Designing a minibinder against DNA polymerase III subunit chi

This site on DNA polymerase III subunit chi, from Pseudomonadota, poses a mixed chemical problem. Aromatic and aliphatic side chains lie among carboxylates, histidines and exposed loop backbone, so a binder has to cover greasy surface without stranding polar groups away from water.

The target sequence is: MGDVYFYHLTRSPLEVTLPMLVERSLRAGWHVAIRARDRERLGWLDEKLWLGPDDGFLAHGIAGGPHDALQPVLLTTGQERANDAQCLMAVDGAAVNASECADLARVCILFDGNDAAAVDRARGQWKELTDAGAGAQYWSEEGGGWRKKAEKQPG

The starting binder, of 68 residues, is: MLSEKERKEIIEKIIDKIKEGVSPELQTAPQLIFIYDSLERYLKEVEPDEERIEKIAEYVIDYTKSVN

The predicted pose of the binder on its target:
Amino acid sequence: MGDVYFYHLTRSPLEVTLPMLVERSLRAGWHVAIRARDRERLGWLDEKLWLGPDDGFLAHGIAGGPHDALQPVLLTTGQERANDAQCLMAVDGAAVNASECADLARVCILFDGNDAAAVDRARGQWKELTDAGAGAQYWSEEGGGWRKKAEKQPG
Amino acid sequence: MLSEKERKEIIEKIIDKIKEGVSPELQTAPQLIFIYDSLERYLKEVEPDEERIEKIAEYVIDYTKSVN
Repeated sequence: MGDVYFYHLTRSPLEVTLPMLVERSLRAGWHVAIRARDRERLGWLDEKLWLGPDDGFLAHGIAGGPHDALQPVLLTTGQERANDAQCLMAVDGAAVNASECADLARVCILFDGNDAAAVDRARGQWKELTDAGAGAQYWSEEGGGWRKKAEKQPG
Repeated sequence: MLSEKERKEIIEKIIDKIKEGVSPELQTAPQLIFIYDSLERYLKEVEPDEERIEKIAEYVIDYTKSVN
């Protein structure tokens, strides 16, 4: 059981940050589920994961194909984790529920820190999940590095 | 961008390298089936050099061993 991690994206955009987190998760031995709100966004993420990182190969697939259970990284608009992912990465305000925070090894919520509506949605998610008892960490990029800016203990 | 024929040739090269690195019983593992599909999609976006081809093969060999 891990904390939910909120990533306030500013200097490094989603297409840079997300592939980096995916690579780190795969190196930790985790399968990953990436959750977005619509299929057009999944197509964009699919392309970006192939293009980055420069020195890696992030095997992935969009949910609904013949190999979902075998994918190390699965992209979906639903709540399923057909690849038995230990790590969930929600983008664009995709919903995350408190049971997922309790059950998974890692939950990451990535949002555009330059978009006031996205920041407001993330604050709402923080309150909802922490009110339900999840521990949480808030990270932002300062001076070329990621820094933990806030933390809430589980319970 | 790579033609369909060029992508197929690169995929077969990568698959051959993977098969050299895994035991015969693992060469039919379900993990290799999805890798072929992944490589087809990857090569529509990326034209890898020989060094990258070797790294992809190494990654797949290591992944296949780790899940079996």

At the start, binder helix 2 lays F34 against the target's A59, H67, L70, Q71 and P72, and gathers R41, Y42 and E45 around target W50. Helix 3 sets I56 and Y59 against target F57, while its R52 hydrogen-bonds to the backbone of target D54. All structures and effects on binding here come from computation and scoring, not from experiment. Each trial edits the reference, meaning the best design so far, and is compared with it.

1. With I to A at position 33, in helix 2, the design is predicted to bind far better. Both side chains only graze target H67, so the contacts do not explain the gain. A smaller residue that favors helix formation may help this segment settle against the target. This variant becomes the reference.

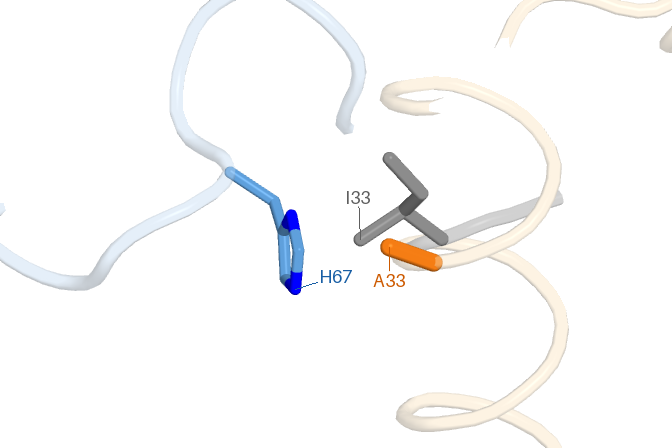
I to A at position 33 beside target H67, with the old side chain gray, the new one orange and target residues blue. These views use one predicted model apiece and draw its polar contacts as dashes; the discussion ignores those that don't recur across predictions.

2. E to L at position 45, in helix 2, leaves predicted binding about the same. The glutamate rests on target W50, close to the like charge of target E47. Leucine removes that pairing and touches both residues, and binder Y59 gains a hydrogen bond to the backbone of target F57. These plausible benefits yield no clear advantage, and the edit is not kept.

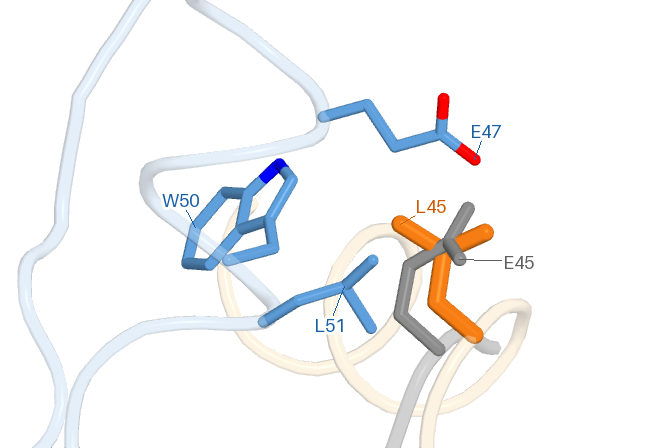
E to L at position 45, with target E47, W50 and L51.

3. The variant with S to Y at position 38, in helix 2, is expected to be a far weaker binder. Serine sits just within reach of target W50, F57 and A59, whereas with tyrosine the binder cannot be placed reliably. There is probably too little room here for a ring.

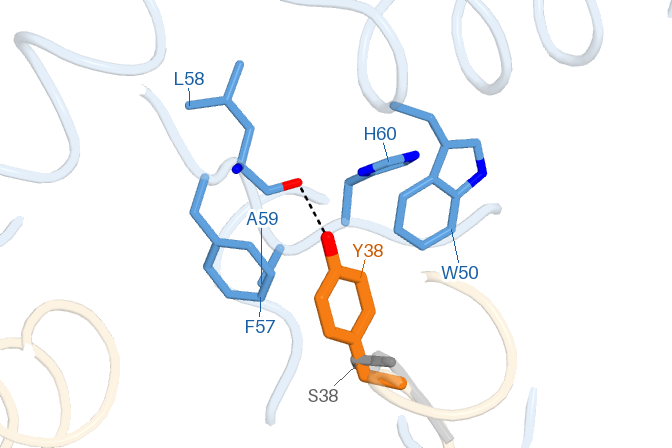
S to Y at position 38, with target W50, F57, L58, A59 and H60.

4. Y to I at position 42, also in helix 2, is far inferior by the score. Tyrosine lies against both W50 and F57 of the target, and the isoleucine variant has no dependable binding geometry. A short, branched side chain presumably cannot span those aromatics as the ring does.

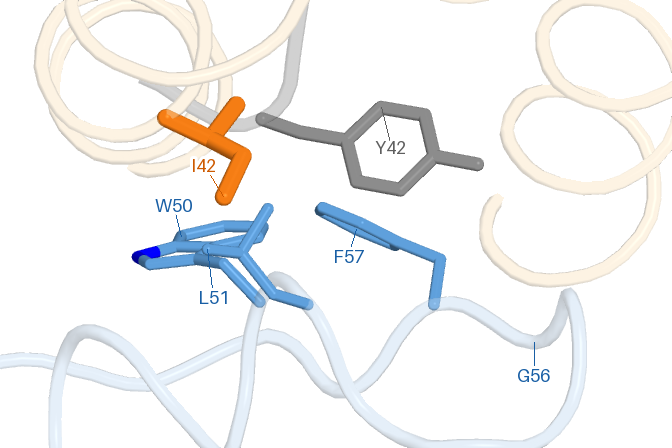
Y to I at position 42, with target W50, L51, G56 and F57.

5. With V to I at position 46, in the loop after helix 2, the design is predicted to bind worse. Either residue merely brushes target W50 and L51. The extra carbon buys no new packing, and the contacts leave the loss unexplained.

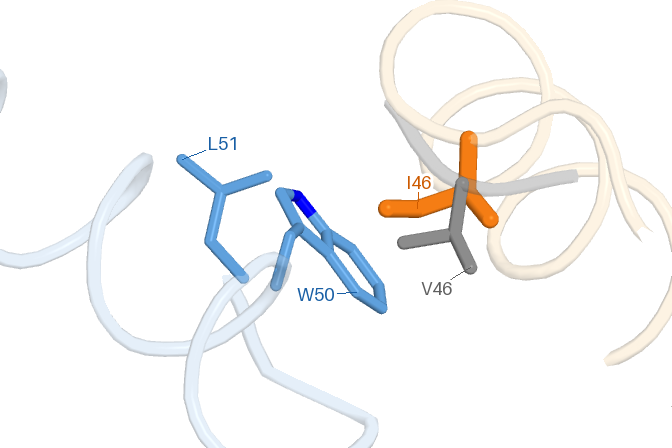
V to I at position 46, near target W50 and L51.

6. I to L at position 56, in helix 3, is about level with the reference by the score. Leucine meets target F57 as isoleucine does, although binder D37 loses its hydrogen bond to target H67. The position seems to accept either branching pattern at this size, and the reference keeps isoleucine.

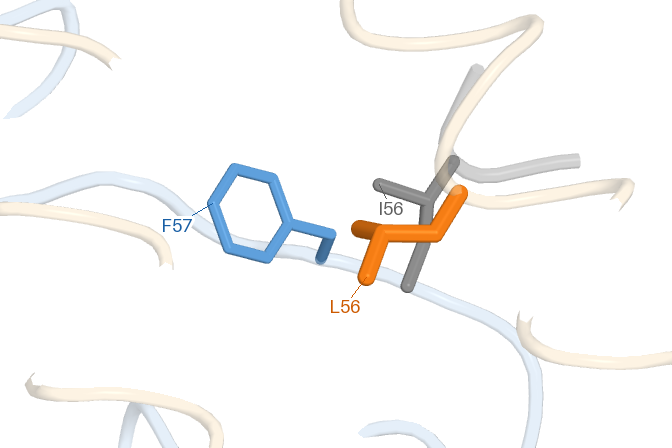
I to L at position 56, beside target F57.

7. Y to E at position 42 gives a design expected to be a far weaker binder. The ring that lies against target W50 and F57 is gone, and no trustworthy arrangement of the complex emerges. A carboxylate is a poor partner for aromatic faces, but since isoleucine also fares badly, losing the ring is probably much of the problem.

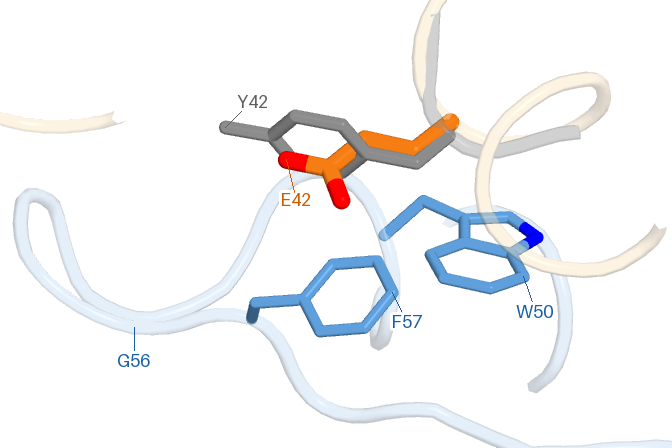
Y to E at position 42, overlaid on the earlier design's pose, with target W50, G56 and F57.

8. S to D at position 38 is inferior by the score. Where serine makes only glancing contact, aspartate presses on target W50 and hydrogen-bonds to target Q71 and the backbone of target H60. Those bonds may not repay the cost of stripping water from a charge. Together with the tyrosine result, this suggests a spot suited to something small and neutral.

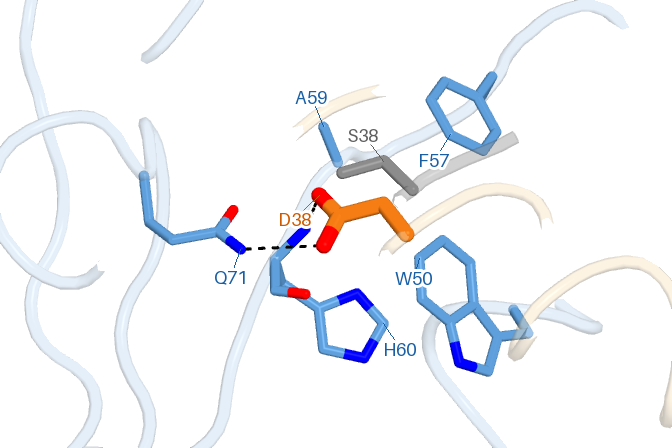
S to D at position 38, with target W50, F57, A59, H60 and Q71.

9. After F to L at position 34, in helix 2, the design is predicted to bind worse. In the reference, phenylalanine covers target H67, L70, Q71 and P72, while leucine reaches only H67 and L70. Binder Y63 also loses its hydrogen bond to the backbone of target L70. The breadth of the ring appears to matter on this patch.

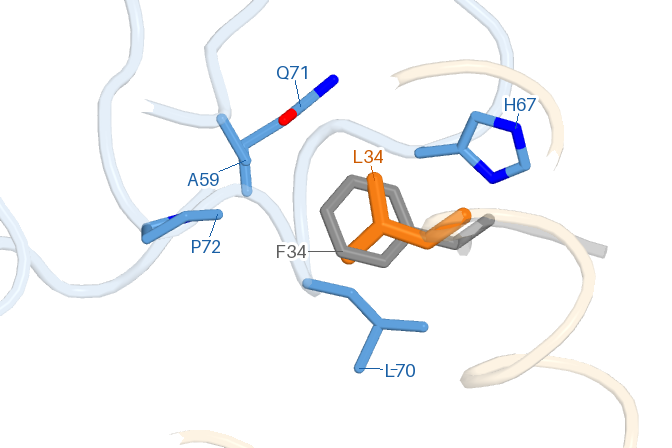
F to L at position 34, with target A59, H67, L70, Q71 and P72.

10. The variant combining Y to R at position 42 and R to K at position 52, in helix 3, is expected to be a weaker binder. The new arginine stays on target W50 and hydrogen-bonds to the target backbone at W50, G52, P53 and G56, but gives up F57. The lysine trades a backbone hydrogen bond to target D54 for a salt bridge with it. Among other shifts, binder S38 gains contact with target F57 while binder I56 loses it. Disturbed aromatic packing may outweigh the new polar bonds, though neither edit can be blamed alone.

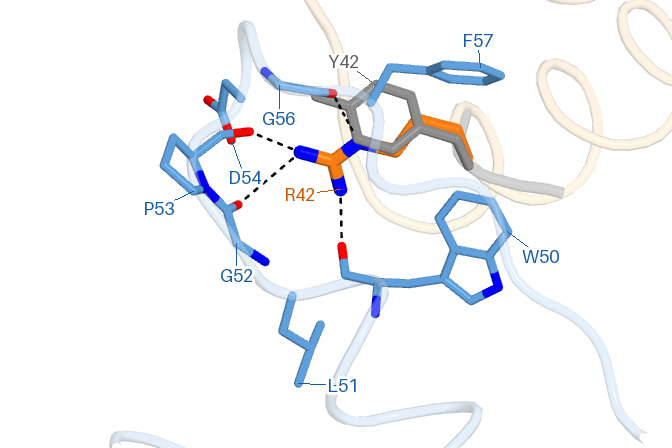
Y to R at position 42, with target W50, G52, P53, G56 and F57.

11. R to D at position 52 is inferior by the score. Arginine lies along target D54 and D55 and donates a hydrogen bond to the D54 backbone, whereas aspartate makes no lasting contact. It is shorter, cannot donate that bond, and is probably repelled by this acidic loop.

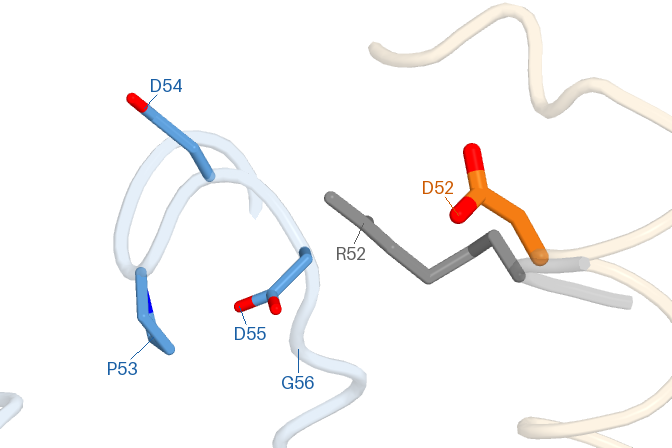
R to D at position 52, with target P53, D54, D55 and G56.

12. With Q to L at position 27 and E to L at position 45 together, the design is predicted to bind better. Position 27, in a binder loop, has no persistent target contact before or after. Binder L45 again lies against target E47 and W50, relieving the like-charge pairing. Because that edit alone makes little difference in trial 2, binder L27 seems to contribute, by itself or in combination, in a way the contacts do not reveal. Both edits enter the reference.

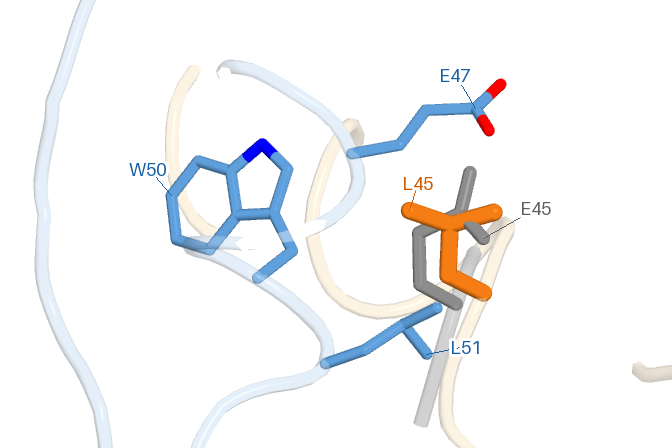
E to L at position 45 in the paired variant, with target E47, W50 and L51.

13. R to K at position 52, now on its own, leaves predicted binding essentially unchanged. Lysine gives up arginine's packing against target D54 and D55 but hydrogen-bonds to the target backbone at D54 and G56. Either long, positive donor appears to serve, which hints that position 42 is the costly edit in trial 10. Arginine stays.

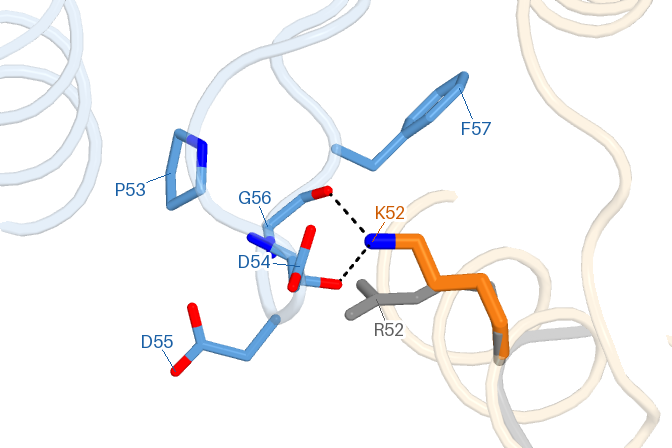
R to K at position 52, with the target loop from P53 to F57.

14. The design with I to Y at position 56 is expected to be a far weaker binder. Tyrosine still touches target F57, but binder L39 loses that residue, binder F34 loses target P72, and binder R52 loses its bond to the backbone of target D54. As leucine is tolerated here, the scattered losses suggest that the bulkier ring wedges the surfaces out of register.

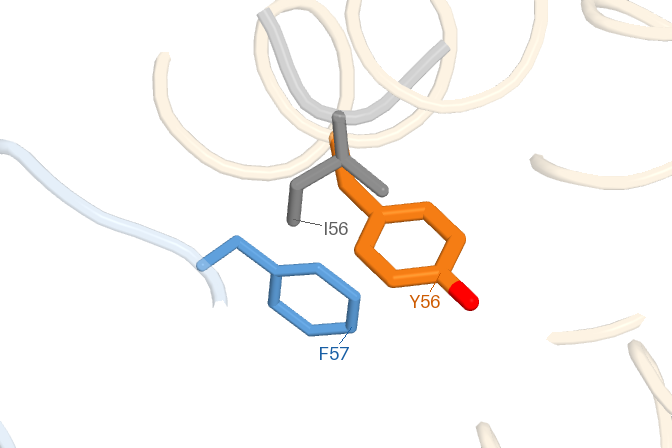
I to Y at position 56, beside target F57.

15. R to W at position 41, in helix 2, is inferior by the score. Both side chains lean on target W50, so that contact does not explain the drop. In the starting design, this arginine also forms a salt bridge with target D46 and a hydrogen bond to the backbone of target H60, so its charged tip may suit the surroundings better than an indole.

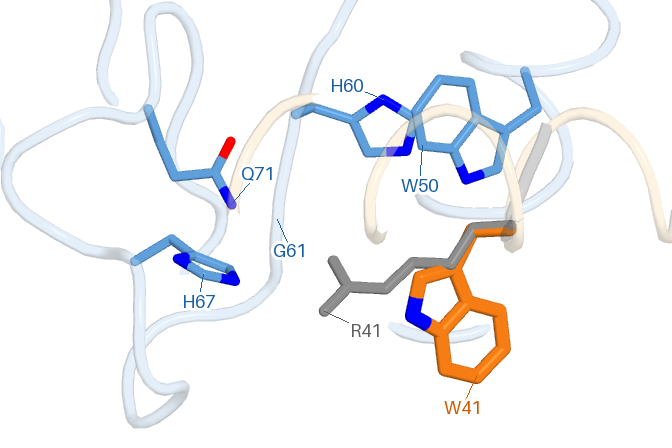
R to W at position 41, with target W50, H60, G61, H67 and Q71.

16. With R to F at position 41, the design is predicted to bind worse. Phenylalanine preserves the contact with target W50, while binder Y63 loses its hydrogen bond to the backbone of target L70. Both aromatic replacements fall short, which suggests that arginine's flexibility or charge matters beyond simply covering the target tryptophan.

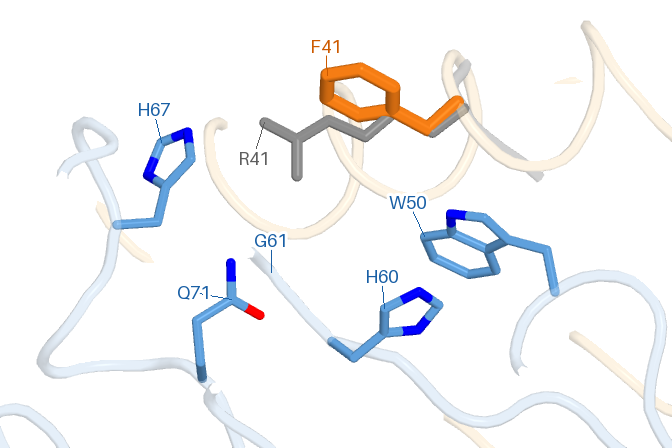
R to F at position 41, with target W50, H60, G61, H67 and Q71.

17. V to F at position 60, in helix 3, is superior by the score. Valine reaches only target F57, while phenylalanine extends to target A59, which the neighboring binder Y59 now contacts too. The ring probably fills space that valine leaves open, adding nonpolar contact without the disruption seen at position 56. The edit is carried forward.

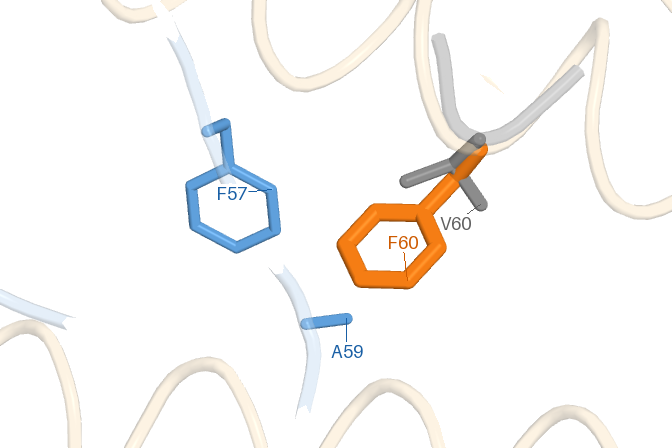
V to F at position 60, with target F57 and A59.

18. Y to K at position 42 together with Y to K at position 59 gives a design expected to be a weaker binder. Binder K42 keeps contact with target W50 and F57 and hydrogen-bonds to the W50 backbone. Binder K59 leaves target F57 and A59 for a salt bridge with target E23. Among other changes, binder R41 and R52 lose hydrogen bonds to the target backbone at H60 and G56, respectively. The new polar contacts seem a poor exchange for the rings, though the cost cannot be divided between the edits.

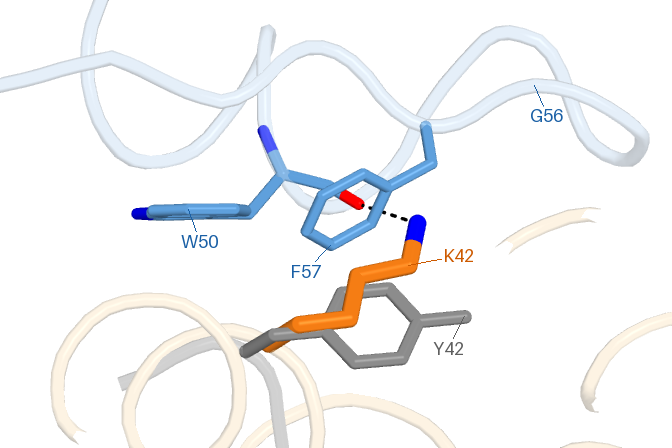
Y to K at position 42, with target W50, G56 and F57.

19. With Y to F at position 59, in helix 3, the design is predicted to bind better. Tyrosine contacts target F57 and A59, and phenylalanine keeps both while adding target L26, L58 and P72. Without a hydroxyl that needs water or a hydrogen-bond partner, the ring can probably settle further into this nonpolar patch. The edit is kept.

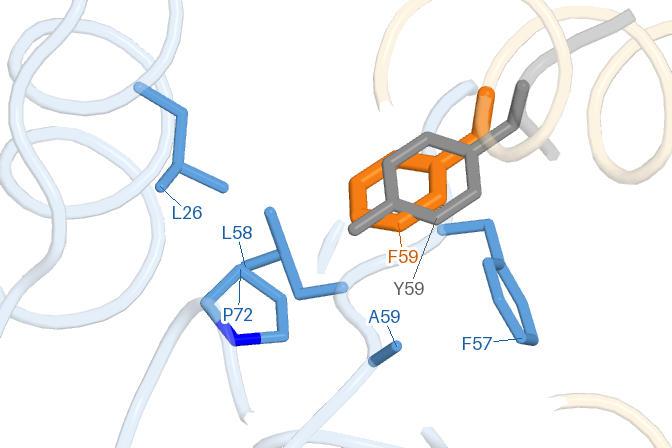
Y to F at position 59, with target L26, F57, L58, A59 and P72.

The best design of the series comes from trial 19 and is predicted to bind far better than the start, with a confidently modelled interface. It carries Q to L at position 27, I to A at position 33, E to L at position 45, Y to F at position 59 and V to F at position 60.

Its sequence is: MLSEKERKEIIEKIIDKIKEGVSPELLTAPQLAFIYDSLERYLKLVEPDEERIEKIAEFFIDYTKSVN

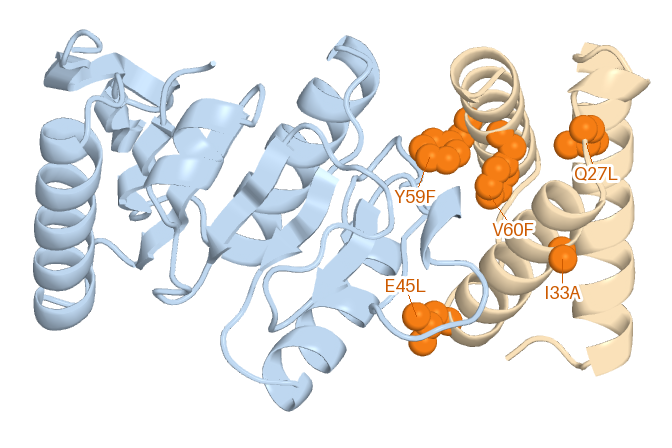
The whole final complex, with the target pale blue, the binder pale orange and the side chains that differ from the start as orange spheres.

The predictions favor a binder that covers target W50 and F57 with nonpolar side chains of the right size. On helix 2, that means a tyrosine at 42 spanning both aromatics, with a phenylalanine at 34 over target H67, L70, Q71 and P72. On helix 3, it means phenylalanines at 59 and 60 around target F57 and A59, and isoleucine or leucine at 56. Around this core, they favor arginine at 41 and either arginine or lysine at 52, facing the acidic loop. Alanine at 33, valine at 46 and the leucine pair at 27 and 45 are also preferred, for reasons the contacts leave largely open.

The predictions argue against tyrosine's bulk at binder positions 38 and 56, acidic residues at 38, 42 and 52, aromatics at 41, and giving up the rings at 34 and 42. Added hydrogen bonds or salt bridges are not favored when they come at the expense of packing on the target's aromatic core.